Side-chain substitutions in a minibinder against a DUF3168 domain-containing protein

The target was a DUF3168 domain-containing protein from Burkholderiales: MIEAIQARLRATVPALKLVGDAVGFQSAAERTPTVMPACYVITLGEKPSPNSLGNILIQQVQASIGVILVMRNLGDATGAKAQASIEALRGQVKDQIFGWVPKAGCEPLERGDSNLLAFRDGCVWWQDIYVTSFYDRSKQ

The starting design was an 85-residue minibinder: MKSFEELFEEVFKEDFGFNEDFYKKALKYQDLVKDYLEKNGGFDKEYFKELLKKNSDFTETQKFFIFNIPDEAYKKYLKQKEEEN

The two are predicted to dock like this:
Amino acid sequence: MIEAIQARLRATVPALKLVGDAVGFQSAAERTPTVMPACYVITLGEKPSPNSLGNILIQQVQASIGVILVMRNLGDATGAKAQASIEALRGQVKDQIFGWVPKAGCEPLERGDSNLLAFRDGCVWWQDIYVTSFYDRSKQ
Amino acid sequence: MKSFEELFEEVFKEDFGFNEDFYKKALKYQDLVKDYLEKNGGFDKEYFKELLKKNSDFTETQKFFIFNIPDEAYKKYLKQKEEEN
Repeated sequence: MIEAIQARLRATVPALKLVGDAVGFQSAAERTPTVMPACYVITLGEKPSPNSLGNILIQQVQASIGVILVMRNLGDATGAKAQASIEALRGQVKDQIFGWVPKAGCEPLERGDSNLLAFRDGCVWWQDIYVTSFYDRSKQ
Repeated sequence: MKSFEELFEEVFKEDFGFNEDFYKKALKYQDLVKDYLEKNGGFDKEYFKELLKKNSDFTETQKFFIFNIPDEAYKKYLKQKEEEN
């Protein structure tokens, strides 16, 4: 699922110079990345619901995905130009994945919370959370 | 000469000072780190990595950012002591 989202963003959002995973985000959170604009797609968590069917083990799972954007605030002392740039990039990502089915059997991606994560070294870090659900079935 | 707490707050506020809720929760975390340092004389990244996994106050992405702040602050604190001597 995460790999499909990453692949779609690489293919459809050319403004993103890097699309990374949780390992890439860990490194970027520790040390400002040199390749930007960057996007990190990570699983924030999964929340299974209790099985209500007595004879079959099947659970609905809600998955939360963090889409983290990092871009450099170049030449704008007020920050207004950087804000406009991050909003444009967020829009480009949203156009490609909001309502998109990331894997067969998943609900289309819907929006969760969005928020500013950090200002660091002249860079803006923004997170948009996306949510989907799917069913998980026992093979037993 | 600045205390560990003052250095922790400076490191945190530089990047995250806009977020008052995150800051208040970071102060609770700072207290845990301070208590550990007083008892053990050093910072153990693996211990605090496991502690953050159990933490319910921080979002998952906040855990990525907060993880290194105590170590950075402690390194600055030690450097400060070396320069004074």

The site combined a helical stretch of the target, including F25, Q26, A29 and E30, with strand residues including I42, L44, I68, L116 to R120, W125 and Q127. Binder D15 and F16 in helix 1, and F18 in the following loop, lay along target L116 to R120. Binder helix 4 contributed E60, T61, F64, F65 and N68.

Every structure and binding outcome here was computed, and none came from an experiment. Each mutant was built on and compared with the template, meaning the best design up to that point.

The thing to know about D15Q+F18E is that it greatly weakened the predicted interaction. Binder D15 had formed a salt bridge with target R120 and a backbone hydrogen bond with F119, while binder F18 had covered target L116 to F119. The mutant could not be placed reliably. It removed a paired charge and put a new one beside a nonpolar surface, and either could have been costly.

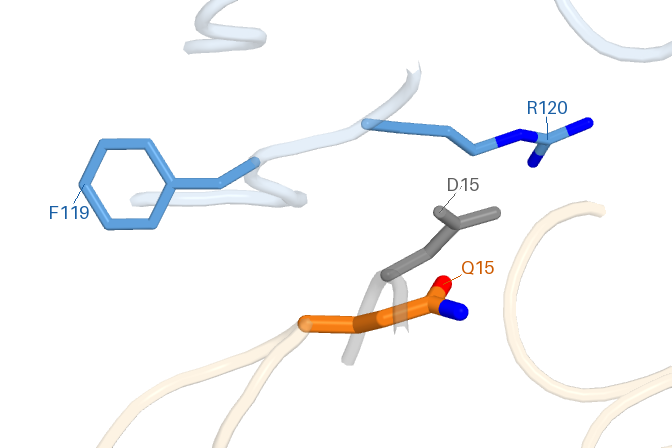
Binder D15Q beside target F119 and R120, with the old side chain gray, the new one orange and target residues blue. Dashes in these pictures mark polar contacts in a single prediction; only those that persist from model to model count as bonds in the text.

As far as predicted binding went, F22K+F65L+F67V was highly detrimental. Binder F65 had nestled among target F25, A29, L117, A118, R120 and W125. Binder F67 had only grazed the target, and F22, in helix 2, had made no lasting contact. With no dependable model of the new complex, the loss could not be assigned to any one ring.

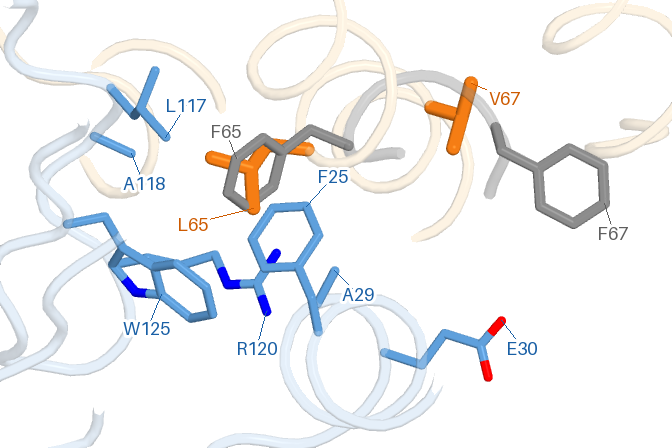
Binder F65L+F67V with target residues including F25, E30, L117 and W125.

F16L+F18M was evaluated next, and was predicted to bind far more weakly than the template. Both binder rings had rested on target L117 and A118, and no convincing arrangement emerged without them. Leucine and methionine are also hydrophobic, so the size or flatness of a ring may have mattered along this strand.

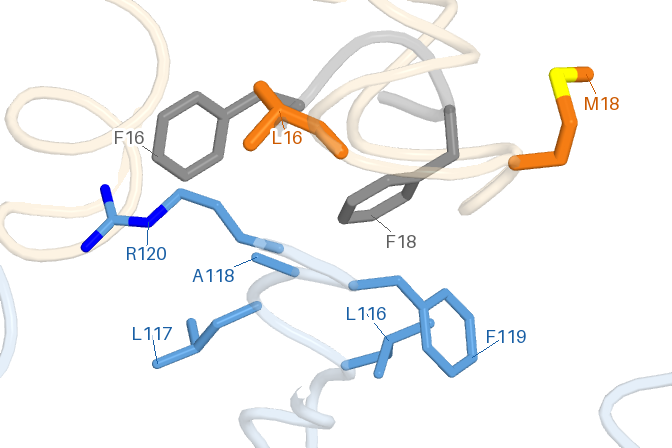
Binder F16L+F18M along target L116 to R120.

Consider D15Q+T61M+F67N, which sharply lowered the predicted affinity. Binder T61 had fitted against target F25, I68 and L117 while hydrogen bonding to Q127. Methionine is longer and lacks the hydroxyl, so it may have suited that spot poorly. However, binder D15 lost its charge too, and the mutant's placement was uncertain.

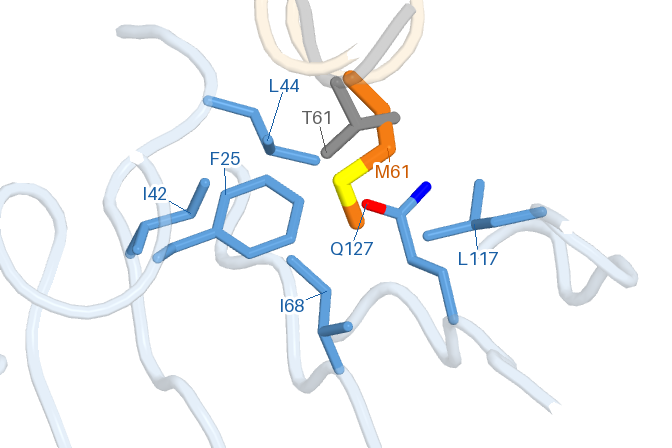
Binder T61M, overlaid on the earlier design's pose, with target F25, I68, L117 and Q127.

Here F18L+E60A+F65Y greatly lowered predicted binding and left no trustworthy complex. Leucine removed the binder's loop ring, alanine shortened the side chain that had touched target L44, and tyrosine added a hydroxyl where the binder had faced target A29, L117 and W125. Any of these could have disturbed the packing.

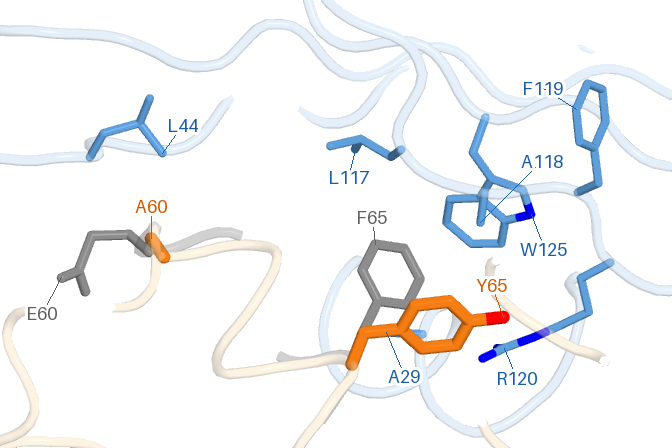
Binder E60A+F65Y, overlaid on the earlier design's pose, with target A29, L44, L117 and W125.

The point about F16V+F18M is that it severely weakened the modelled interaction. No reliable contacts replaced those of the binder's rings with target L116 to F119. Valine at binder position 16 thus fared like leucine, although both came with F18M, which alone might have explained the losses.

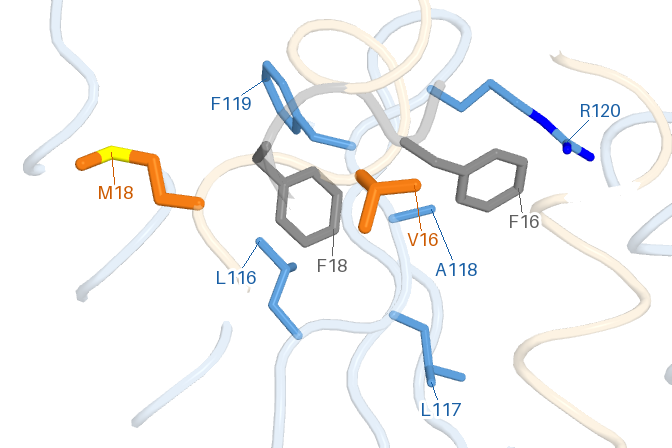
Binder F16V+F18M along target L116 to R120.

For predicted binding, E14L+F67N+N68K was detrimental. Binder E14 and F67 had been peripheral, whereas binder N68 had leaned on target E30. A lysine might have paired with that glutamate or been repelled by target R120, but the model was too uncertain to tell.

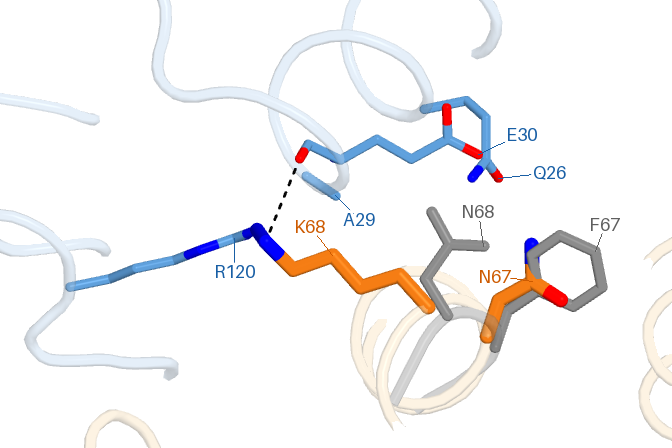
Binder F67N+N68K near target Q26, A29, E30 and R120.

E60I+N68T was evaluated next, and was predicted to bind more strongly than the template. Binder I60 kept the contact with target L44, now matching a nonpolar side chain to a nonpolar partner. Binder T68 stayed against target E30 and gained a hydrogen bond to R120, while binder F65 lost its packing against that arginine. Either substitution could have supplied the gain, and both were carried into the new template.

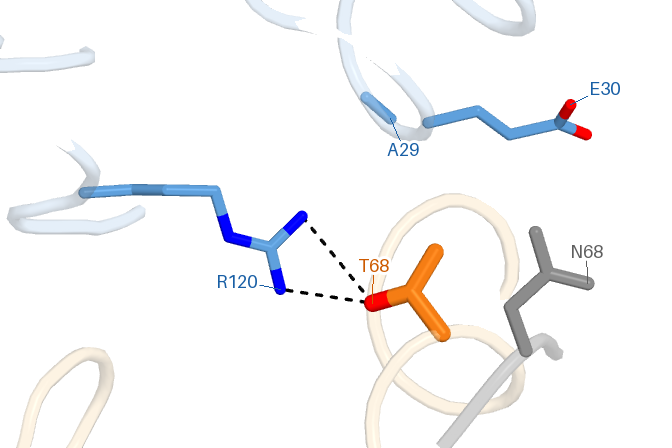
Binder N68T with target A29, E30 and R120.

Consider D15E+F64I, which left the predicted affinity far below the template's. Binder E15 kept the backbone bond to target F119 and the salt bridge to R120, and binder I64 still met target F25 and Q26. These similar contacts did not explain the drop, though a longer acid or a missing ring might have fitted less closely.

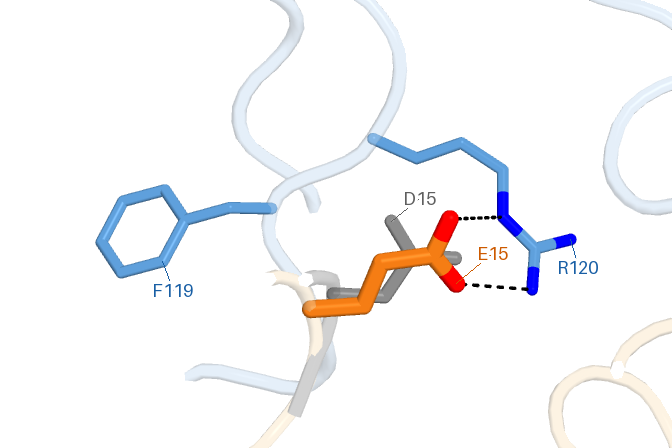
Binder D15E beside target F119 and R120.

Here F65L+D71L+E72R, all in helix 4, raised predicted binding. Binder L65 retained target F25, A29, L117 and W125 as neighbors, let go of A118, and hydrogen bonded through its backbone to target R120, which lost its bond to binder T68. Binder L71 stayed off the interface, and binder R72 brought a like charge near target R120, normally a liability. Leucine may have fitted the hollow better, but its effect was not isolated. All three substitutions joined the template, and the result suggested that the earlier loss with F65L had depended on its companions or background.

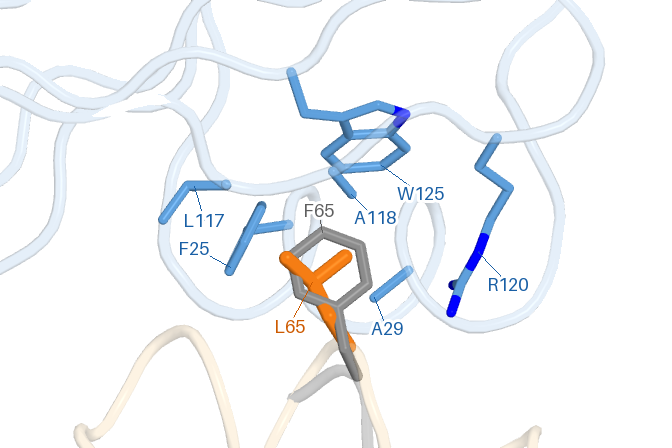
Binder F65L among target F25, A29, L117, A118, R120 and W125.

The thing to know about L37I+K49Y is that it greatly weakened the predicted interaction. Binder position 37, in helix 2, stayed clear of the target. Binder K49, in helix 3, had brushed target Q26 and E30, and tyrosine did not. Lost attraction to E30 or altered packing within the binder may have outweighed the contacts that binder T68 gained with target A29 and R120.

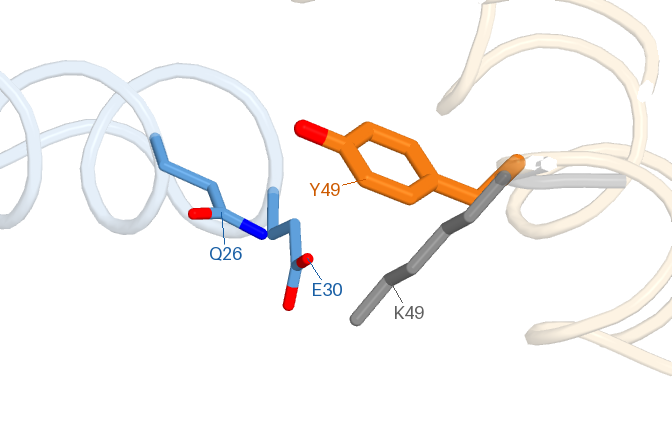
Binder K49Y with target Q26 and E30.

As far as modelled binding went, F4Y+E9K+Q30A was strongly detrimental. These binder positions, in helices 1 and 2, had no persistent target contact before or after. Elsewhere, binder K45 even gained a salt bridge with target E30, so the interface offered no explanation.

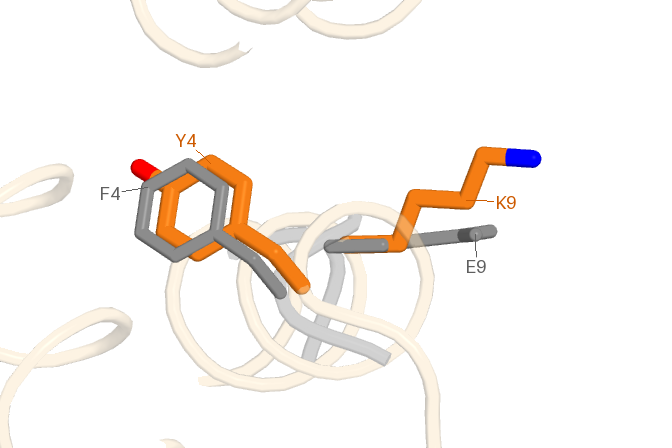
Binder F4Y+E9K, with no target residue near enough to draw.

F22K+L37I+K49Y, when evaluated, was predicted to bind far more weakly than the template. Binder K22 skimmed target L116 and L117, plausibly poor company for a charge, and binder T68 regained its bond to target R120. Since L37I+K49Y had already fared badly, the lysine's share was unclear.

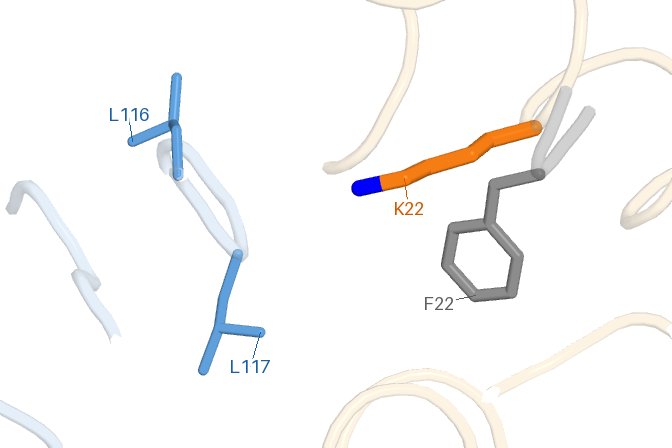
Binder F22K near target L116 and L117.

Consider F18L+K49S+T68V, which lowered the computed affinity substantially. Binder L18 no longer held against target L116 to F119, and neighboring binder F16 lost target L117, suggesting that the loop's ring had supported both contacts. Binder S49 lost touch with the target, while V68 remained against target E30. New salt bridges, from binder K45 to target E30 and binder R72 to target D121, apparently did not compensate.

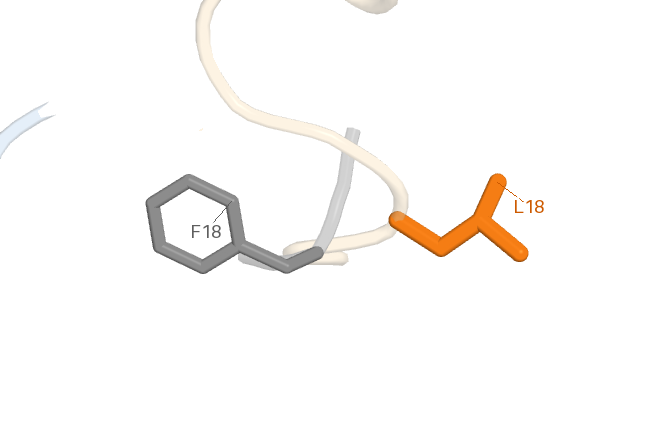
Binder F18L, with the old binder overlaid on the new pose and no target residue near enough to draw.

Here F22K+K49Y lowered predicted binding steeply, with no well-defined complex. Of the original binder residues, only K49 had reached the target, lightly, at Q26 and E30. A large loss therefore did not require L37I, but such sparse contacts left its cause open.

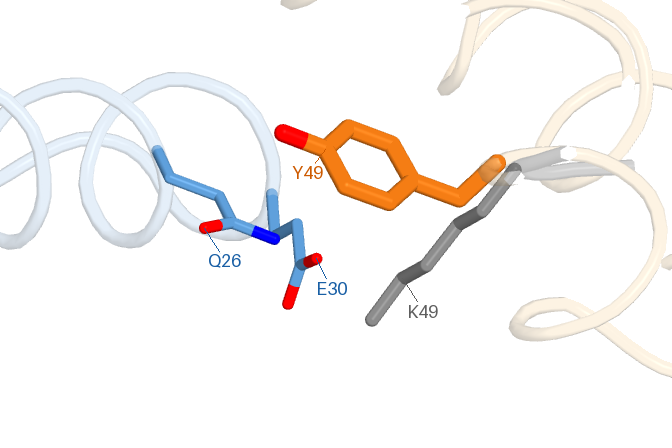
Binder K49Y shown alongside target Q26 and E30.

The point about D15E+F64Y+L65M is that it weakened the predicted interaction considerably. Binder E15 and Y64 kept their predecessors' partners, but binder M65 lost target A29 and L117 while retaining F25 and W125. Unbranched methionine may have filled the hollow less well than leucine. D15E had also featured in an earlier large loss, so the blame could not be apportioned.

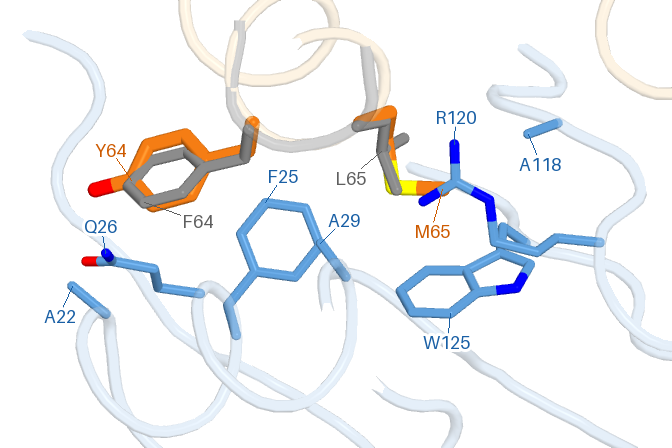
Binder F64Y+L65M with target F25, Q26, A29, R120 and W125.

For predicted binding, F18P+F67V+I69A was detrimental. Binder P18 only grazed target L116 and F119, binder V67 gave up the ring's contact with target E30, and binder position 69 stayed marginal. Binder F16 and T61 both lost target L117. New hydrogen bonds from binder N19 and T68 to the target backbone, at L116 and A29 respectively, may have cushioned the loss of packing.

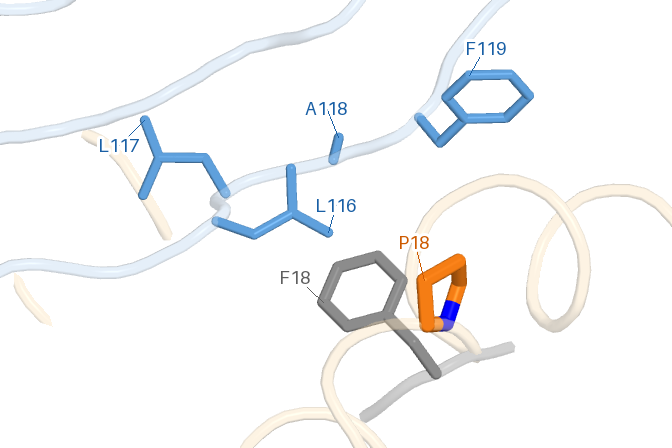
Binder F18P along target L116 to F119.

K49Y+T59M was evaluated, and was predicted to bind far more weakly than the template. Binder M59, in a loop, reached target I129, but binder T61 lost target L117, and binder positions 49 and 67 lost target E30. Every mutant containing K49Y had fared badly, which made it a suspect, although it was never tested alone.

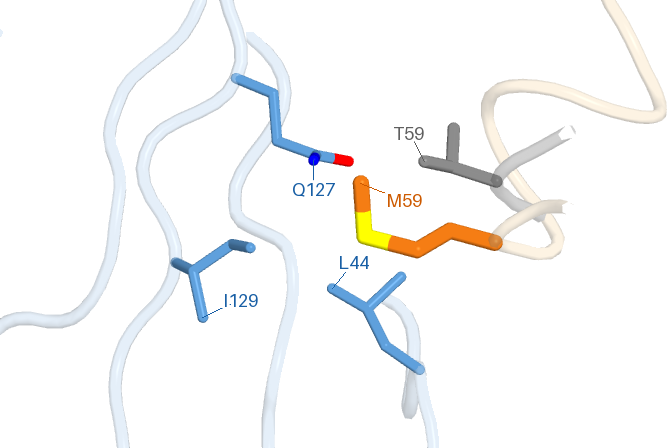
Binder T59M with target L44, Q127 and I129.

The best design overall carried E60I+F65L+N68T+D71L+E72R. Its interface was modelled with confidence, and it was predicted to bind far better than the starting design.

Its sequence was: MKSFEELFEEVFKEDFGFNEDFYKKALKYQDLVKDYLEKNGGFDKEYFKELLKKNSDFTITQKFLIFTIPLRAYKKYLKQKEEEN

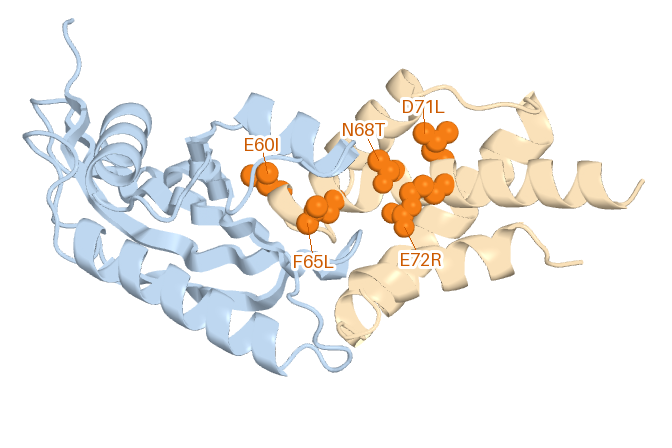
The final complex, with the target pale blue, the binder pale orange and side chains that differ from the start as orange spheres.

Along target L116 to R120, the predictions favored keeping binder D15 for its salt bridge and backbone bond, and the rings of F16 and F18 for nonpolar packing. On binder helix 4, they favored nonpolar I60 against target L44, small hydroxyl-bearing T61 by target Q127, aromatic F64 against target F25 and Q26, branched L65 beside target L117 and W125, and compact T68 near target E30. They disfavored mutants that replaced binder F18, lengthened or neutralized D15, altered F64 or removed K49, and even substitutions away from the interface could be costly. Because substitutions always came in groups, these preferences were firmer for the combinations than for any single residue.